The site addressed here, on an MmcQ-like protein from Porphyromonas, posed a mixed chemical problem. Hydrophobic side chains from a helix, strands and loops lay among several acidic residues and an arginine, so a binder had to cover nonpolar surface while accommodating charges of both signs. The binder was a nanobody (VHH), numbered sequentially along its chain rather than by an antibody convention. All structures and binding outcomes described here were computed, not measured.

Target sequence: MTDIIQVREFCLSLPEATESFPFDDQTLVFKVMGKIFAIIPLDEEKESVALKSTEEVARKIRERYDSNVIPAPHLNKKYWSRIRLQREIPSALVEQLIKHSYCCVVKKLPKYLIKEYPQLLSVDDEAFDF

Starting nanobody: QVQLVESGGGLVQAGGSLRLSCAASGSISRNNINGWYRQAPGKQRELVATILDSGVTNYADSVKGRFTISRDNAKNTVYLQMNSLKPEDTAVYYCRHRSFYSGSSEDYWGQGTQVTVSS

Modelled complex:
Amino acid sequence: MTDIIQVREFCLSLPEATESFPFDDQTLVFKVMGKIFAIIPLDEEKESVALKSTEEVARKIRERYDSNVIPAPHLNKKYWSRIRLQREIPSALVEQLIKHSYCCVVKKLPKYLIKEYPQLLSVDDEAFDF
Amino acid sequence: QVQLVESGGGLVQAGGSLRLSCAASGSISRNNINGWYRQAPGKQRELVATILDSGVTNYADSVKGRFTISRDNAKNTVYLQMNSLKPEDTAVYYCRHRSFYSGSSEDYWGQGTQVTVSS
């Protein structure tokens, strides 16, 4: 993922993913079953995406990528990181982080939604290679 | 390099309807958002409705259920259908076209069209 257009397209390729502007006209939000898994600010000069992760993954990516991965403002900073879409961040890692965020959200959905939409479990949450 | 031409404003009685049009010409990129904004005298410009290139819409609470935003991609035109109009809907209405792709700035505004709702 090298830009917010590629991030948007990948987010929408995930099962039952939707996009909307629930807060304002400049914050593009991606949800699965009504729960947020990615956020793209559209009016910022520096392109970024906010993603959810486990606490361990958040700590490791922030340490590894320093100023390019920071705690997300206005969100639970323990689990939400803002990833700047820069050359220092590998494209494959951004894709993996999007999948991880989606899976973190899906794991906490009510069981009846997983039963009705089993495709929600088709996305692989692969181990990170730090 | 995008021009926006608004039309459809005018004077209407409360409870009436109007349909605003925003025709875009020039180089239209694929990843875009179109919107309608309004500014009443003495007030700040406010969002009315938006539509993404995907067709996803969003509405201000004050217009939900009364206004509908839509687009005709063949004509590069965005519409605002305004039903059950109230005097408080009186404002200048502006269309906006914005893209999140391009090497050039793609945030364009129309010049506005007046909507006046009489009681």

In the starting model, binder N31 and F100 rested on the helix carrying target I5 and R8, and binder D53 formed a salt bridge with R8. Binder I33 and CDR2 covered the region of target E19 and F21, while binder Y37, L47, R96 and R98 surrounded target D25. Each mutant was built on, and compared with, the best design so far, called the reference.

## Mutant 1

The CDR2 edit S54->D scored far below the starting design. Serine had hydrogen-bonded to target E19, and the mutant could not be placed on the target with confidence. Aspartate probably replaced a hydrogen-bond donor with a negative charge that repelled the glutamate.

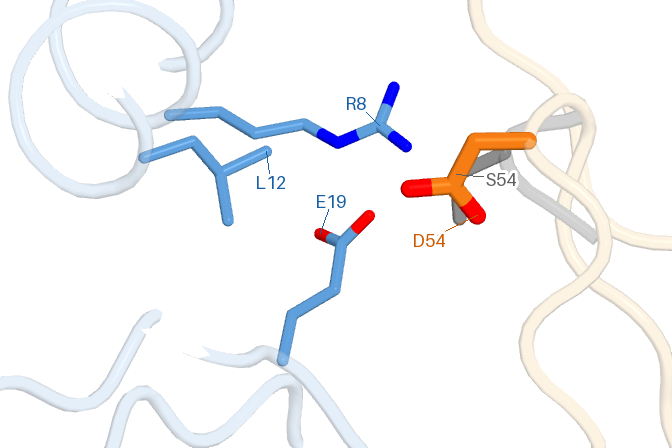
S54->D beside target R8, L12 and E19, with the old side chain in gray, the new one in orange and target residues in blue. Only one of the repeated predictions is pictured each time, with dashes for its possible hydrogen bonds; the text goes by what most predictions agree on, which may be fewer bonds.

## Mutant 2

With V56->P in CDR2 and S104->G in CDR3, predicted binding was stronger. Proline packed against target E19 as valine had, and G104 grazed target E47, where serine had made no steady contact. Binder L52 gained packing on target L28, while binder L47 lost its contact with target D25. Proline restricts a backbone and glycine frees it, so either might have adjusted the fit. Both edits were carried forward.

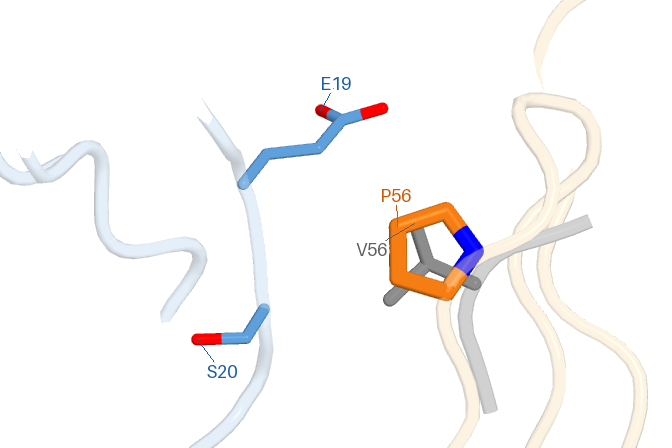
V56->P with target E19 and S20.

## Mutant 3

Combining P56->N in CDR2 with S102->N in CDR3 had a strongly negative predicted effect. In the reference, P56 lay against target E19, and S102 packed on and hydrogen-bonded to target D3. No reliable binding mode emerged for the mutant. Either the loss of proline's rigidity or a poor fit of asparagine in place of the shorter serine could have been responsible.

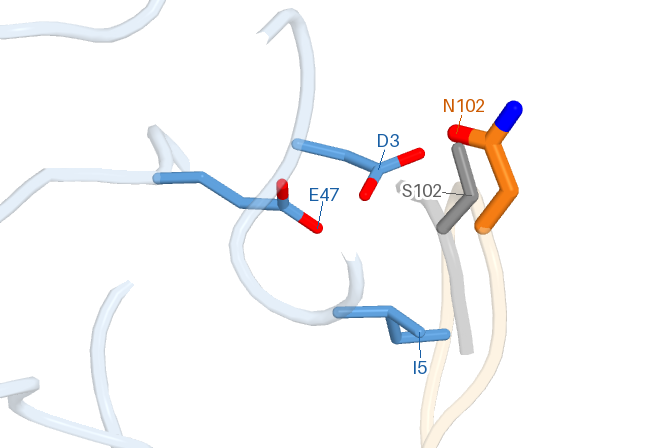
S102->N near target D3, I5 and E47.

## Mutant 4

D53->I, in CDR2, gave much weaker predicted binding. The edit removed the carboxylate that had paired with target R8, and the modelled complex became uncertain. Isoleucine could offer the arginine neither a countercharge nor a hydrogen-bond acceptor, which likely explained the loss.

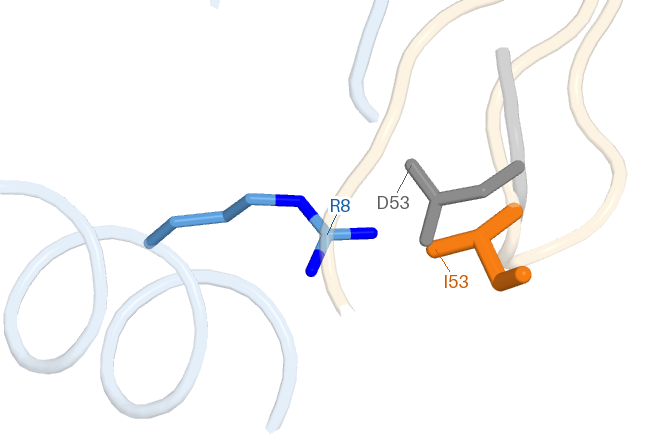
D53->I facing target R8.

## Mutant 5

The mutant carrying D53->L and the CDR3 edit R98->L scored well below the reference. D53 had supplied the salt bridge to target R8, whereas R98 only brushed target D25, Q26 and L42 in that model. With both charges replaced by hydrocarbon, no dependable pose was found, and the cost could not be divided between the edits.

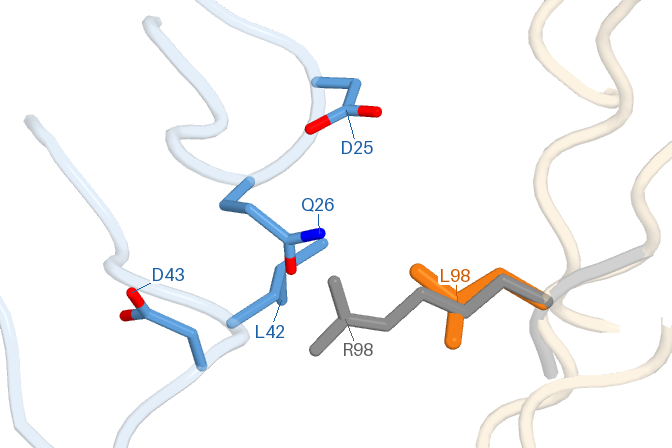
R98->L, laid onto the reference pose, with target D25, Q26, L42 and D43.

## Mutant 6

For D53->M together with S105->D in CDR3, the predicted effect was large and negative. The position of the nanobody on the target was left unresolved. Methionine, although flexible, could not reproduce the ion pair with target R8. The second edit also put a charge where serine had lightly touched the nonpolar target L42, a possible further penalty.

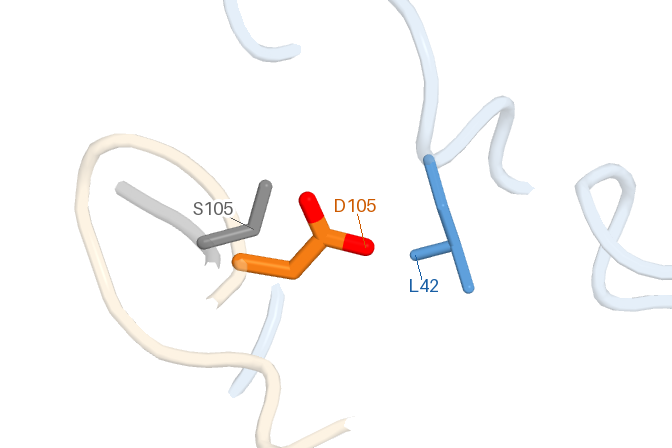
S105->D next to target L42.

## Mutant 7

I33->V in CDR1, paired with S105->L in CDR3, scored above the reference. Valine retained isoleucine's packing on target F21 with one carbon fewer. Leucine turned the marginal contact between binder position 105 and target L42 into direct packing. This added hydrophobic contact was a plausible source of the gain, although neither edit was tested alone. Both entered the reference.

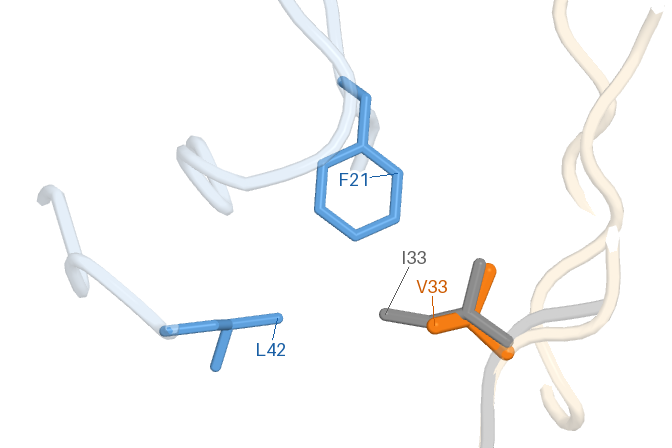
I33->V with target F21 and L42.

## Mutant 8

Predicted binding was far weaker with T50->N in CDR2 and R98->F in CDR3. T50 had sat at the margins of target F21 and D25, while R98 packed on D25 and hydrogen-bonded to its backbone. The mutant yielded no trustworthy complex. Phenylalanine lacks both the donor groups and the positive charge suited to this acidic loop, but the edit at position 50 may also have contributed.

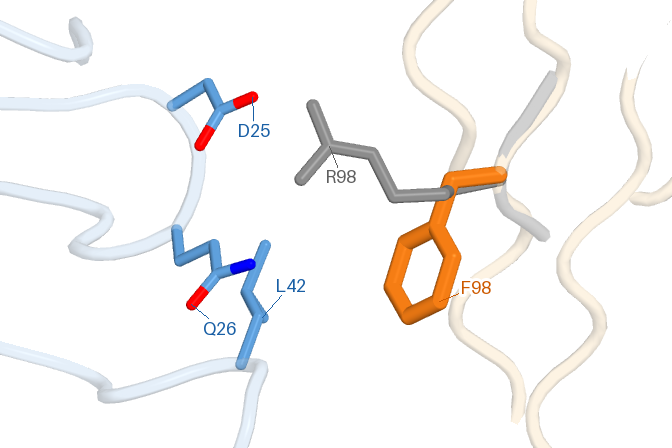
R98->F, superimposed on the reference pose, near target D25, Q26 and L42.

## Mutant 9

On its own, D53->L scored far below the reference. The partner of target R8 was again removed, and again no pose could be assigned confidently. Leucine here was thus damaging even with binder R98 intact. Together with the isoleucine and methionine mutants, this suggested that nonpolar bulk could not stand in for the salt bridge.

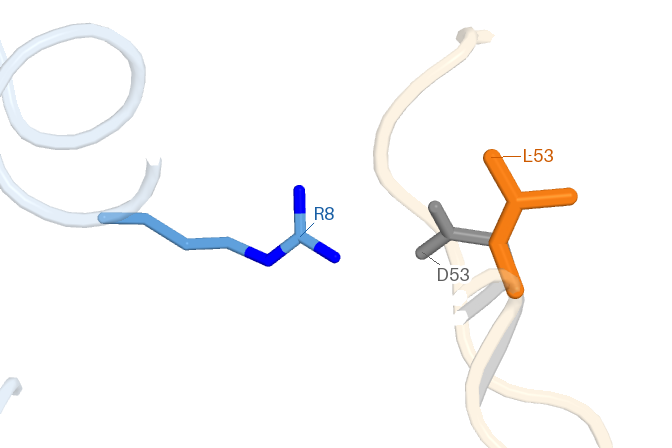
D53->L opposite target R8.

## Mutant 10

The predicted effect of N31->F, in CDR1, was strongly positive. Asparagine had packed on target I5 and hydrogen-bonded to target R8. Phenylalanine gave up that bond but packed against target I4, I5, R8 and L28, spanning the helix and a nearby strand. A backbone hydrogen bond between binder G103 and target E47 was also lost. Burial of the ring on this largely hydrophobic patch apparently outweighed both losses, and the mutant became the reference.

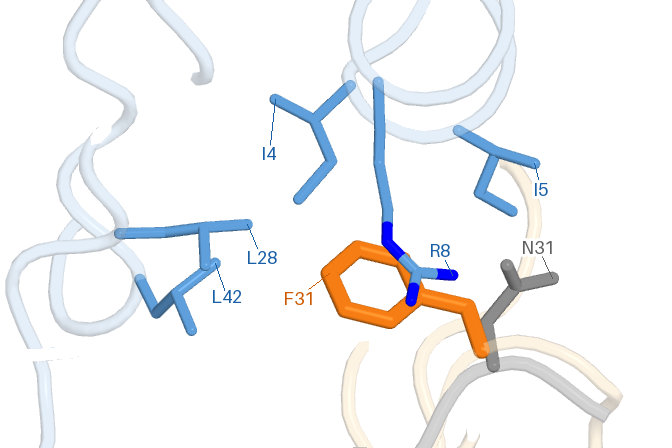
N31->F among target I4, I5, R8, L28 and L42.

## Mutant 11

P56->L in CDR2 with E106->D in CDR3 made predicted binding much weaker. Leucine kept the contact with target E19 and reached target S20, while neither acid at position 106 engaged the target steadily. Binder R98 gained a salt bridge to target D25, binder F100 packed on target I4, and the G103 backbone bond to target E47 returned. However, binder L52 lost its packing on target L28. The mostly added contacts did not explain the decline; proline's backbone constraint may have mattered, as in mutant 3.

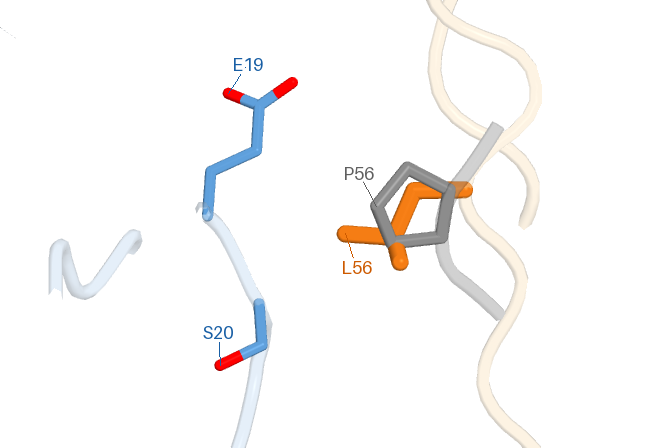
P56->L against target E19 and S20.

## Mutant 12

Two CDR3 edits, F100->V and G104->Y, left predicted binding essentially unchanged. Position 100 exchanged packing on target L42 for target I4, and tyrosine, like glycine, only skimmed target E47. Elsewhere, binder S54 hydrogen-bonded to target R8, binder S102 packed on target D3, and the G103 backbone bonded to target E47. Gains and losses may have cancelled, and the reference was retained.

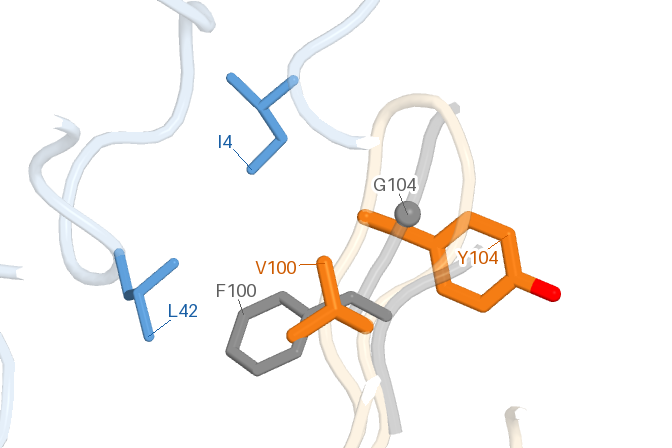
F100->V and G104->Y with target I4 and L42.

## Mutant 13

R98->K and G104->S, both in CDR3, together scored far below the reference. Lysine preserved the charge but lost arginine's hydrogen bond to the backbone of target D25, making only glancing contact with D25 and Q26. Serine, like glycine, hardly engaged target E47. New packing of binder T50 on target D25 and the G103 backbone bond to E47 did not compensate. Arginine's hydrogen-bonding geometry may have mattered beyond its charge, though the second edit prevented a firm assignment.

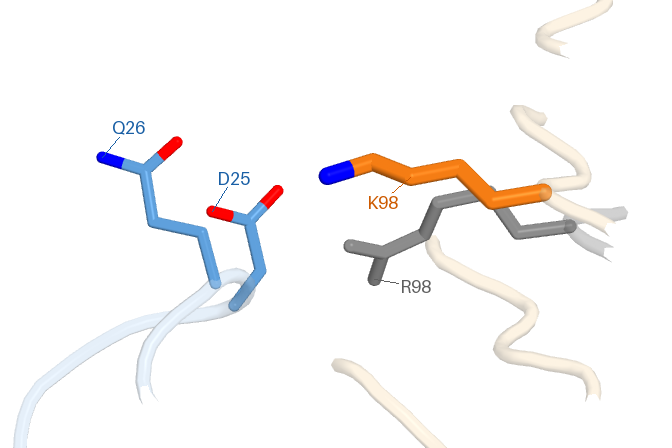
R98->K beside target D25 and Q26.

## Mutant 14

The single CDR3 edit F100->L had a large negative predicted effect. Phenylalanine had packed on target L42, whereas leucine packed on target I4. Valine had made the same switch in mutant 12 without a net penalty, so these contacts alone did not account for the result. The accompanying G104->Y there might have offset a loss, or the two aliphatic side chains might have fitted differently.

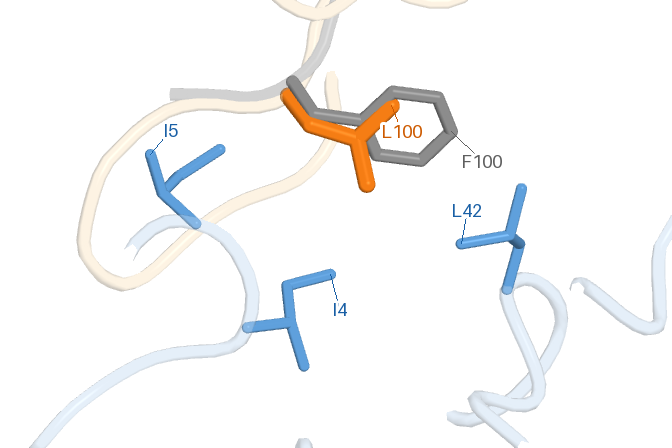
F100->L with target I4, I5 and L42.

## Mutant 15

With F31->P in CDR1, predicted binding was markedly weaker. Proline still touched target I5 and R8 but no longer reached I4 or L28. Binder D53 also came close to the like-charged target E19, while binder R98 and S102 gained packing on target D25 and D3, respectively. Like the original asparagine, proline was probably too small to cover the patch occupied by phenylalanine.

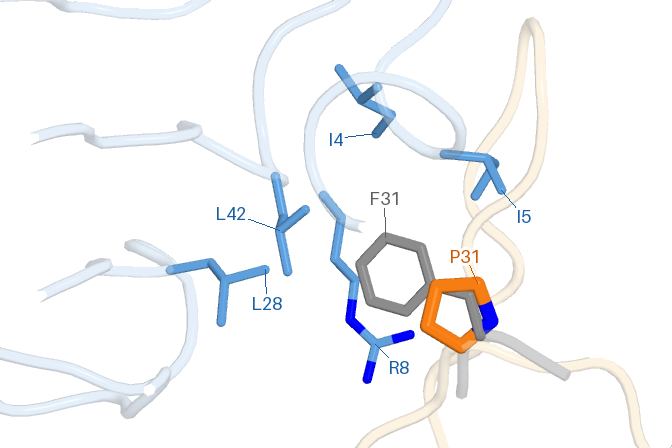
F31->P with target I4, I5, R8, L28 and L42.

## Final design and requirements of the site

The best design was mutant 10, which carried N31->F, I33->V, V56->P, S104->G and S105->L. It scored far above the starting nanobody, and its interface was predicted with confidence.

Final sequence: QVQLVESGGGLVQAGGSLRLSCAASGSISRFNVNGWYRQAPGKQRELVATILDSGPTNYADSVKGRFTISRDNAKNTVYLQMNSLKPEDTAVYYCRHRSFYSGGLEDYWGQGTQVTVSS

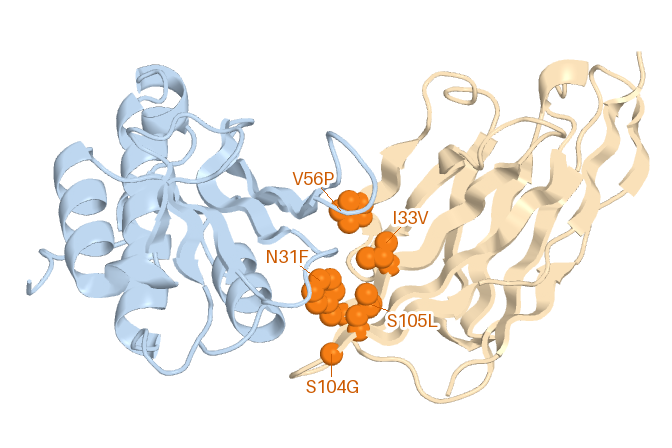
The final complex, with the target in pale blue, the binder in pale orange and side chains that differ from the start as orange spheres.

The predictions favored an aromatic ring at binder position 31, covering target I4, I5, R8 and L28, and an aspartate at 53 to pair with R8. Near target E19, they favored the neutral donor S54 and a proline at 56, although the proline was never tested in isolation. Nonpolar V33 and L52 covered target F21, whose backbone hydrogen-bonded to binder N58. Target D25 was held by a hydrogen bond from binder Y37, a salt bridge from R96 and packing by L47, none of which was varied, and by a backbone hydrogen bond from R98. In CDR3, F100 packed on target L42 and S102 hydrogen-bonded to target D3. L105 arrived in a favorable pair of edits, but its packing on L42 was not evident in the final model.

The predictions disfavored an acid at binder position 54, hydrophobic residues at 53, proline at 31 and leucine at 100. Every replacement of P56 or R98 also scored poorly, though always alongside another edit. Overall, the models favored broad hydrophobic coverage around the target helix, with complementary partners kept for target R8, E19 and D25.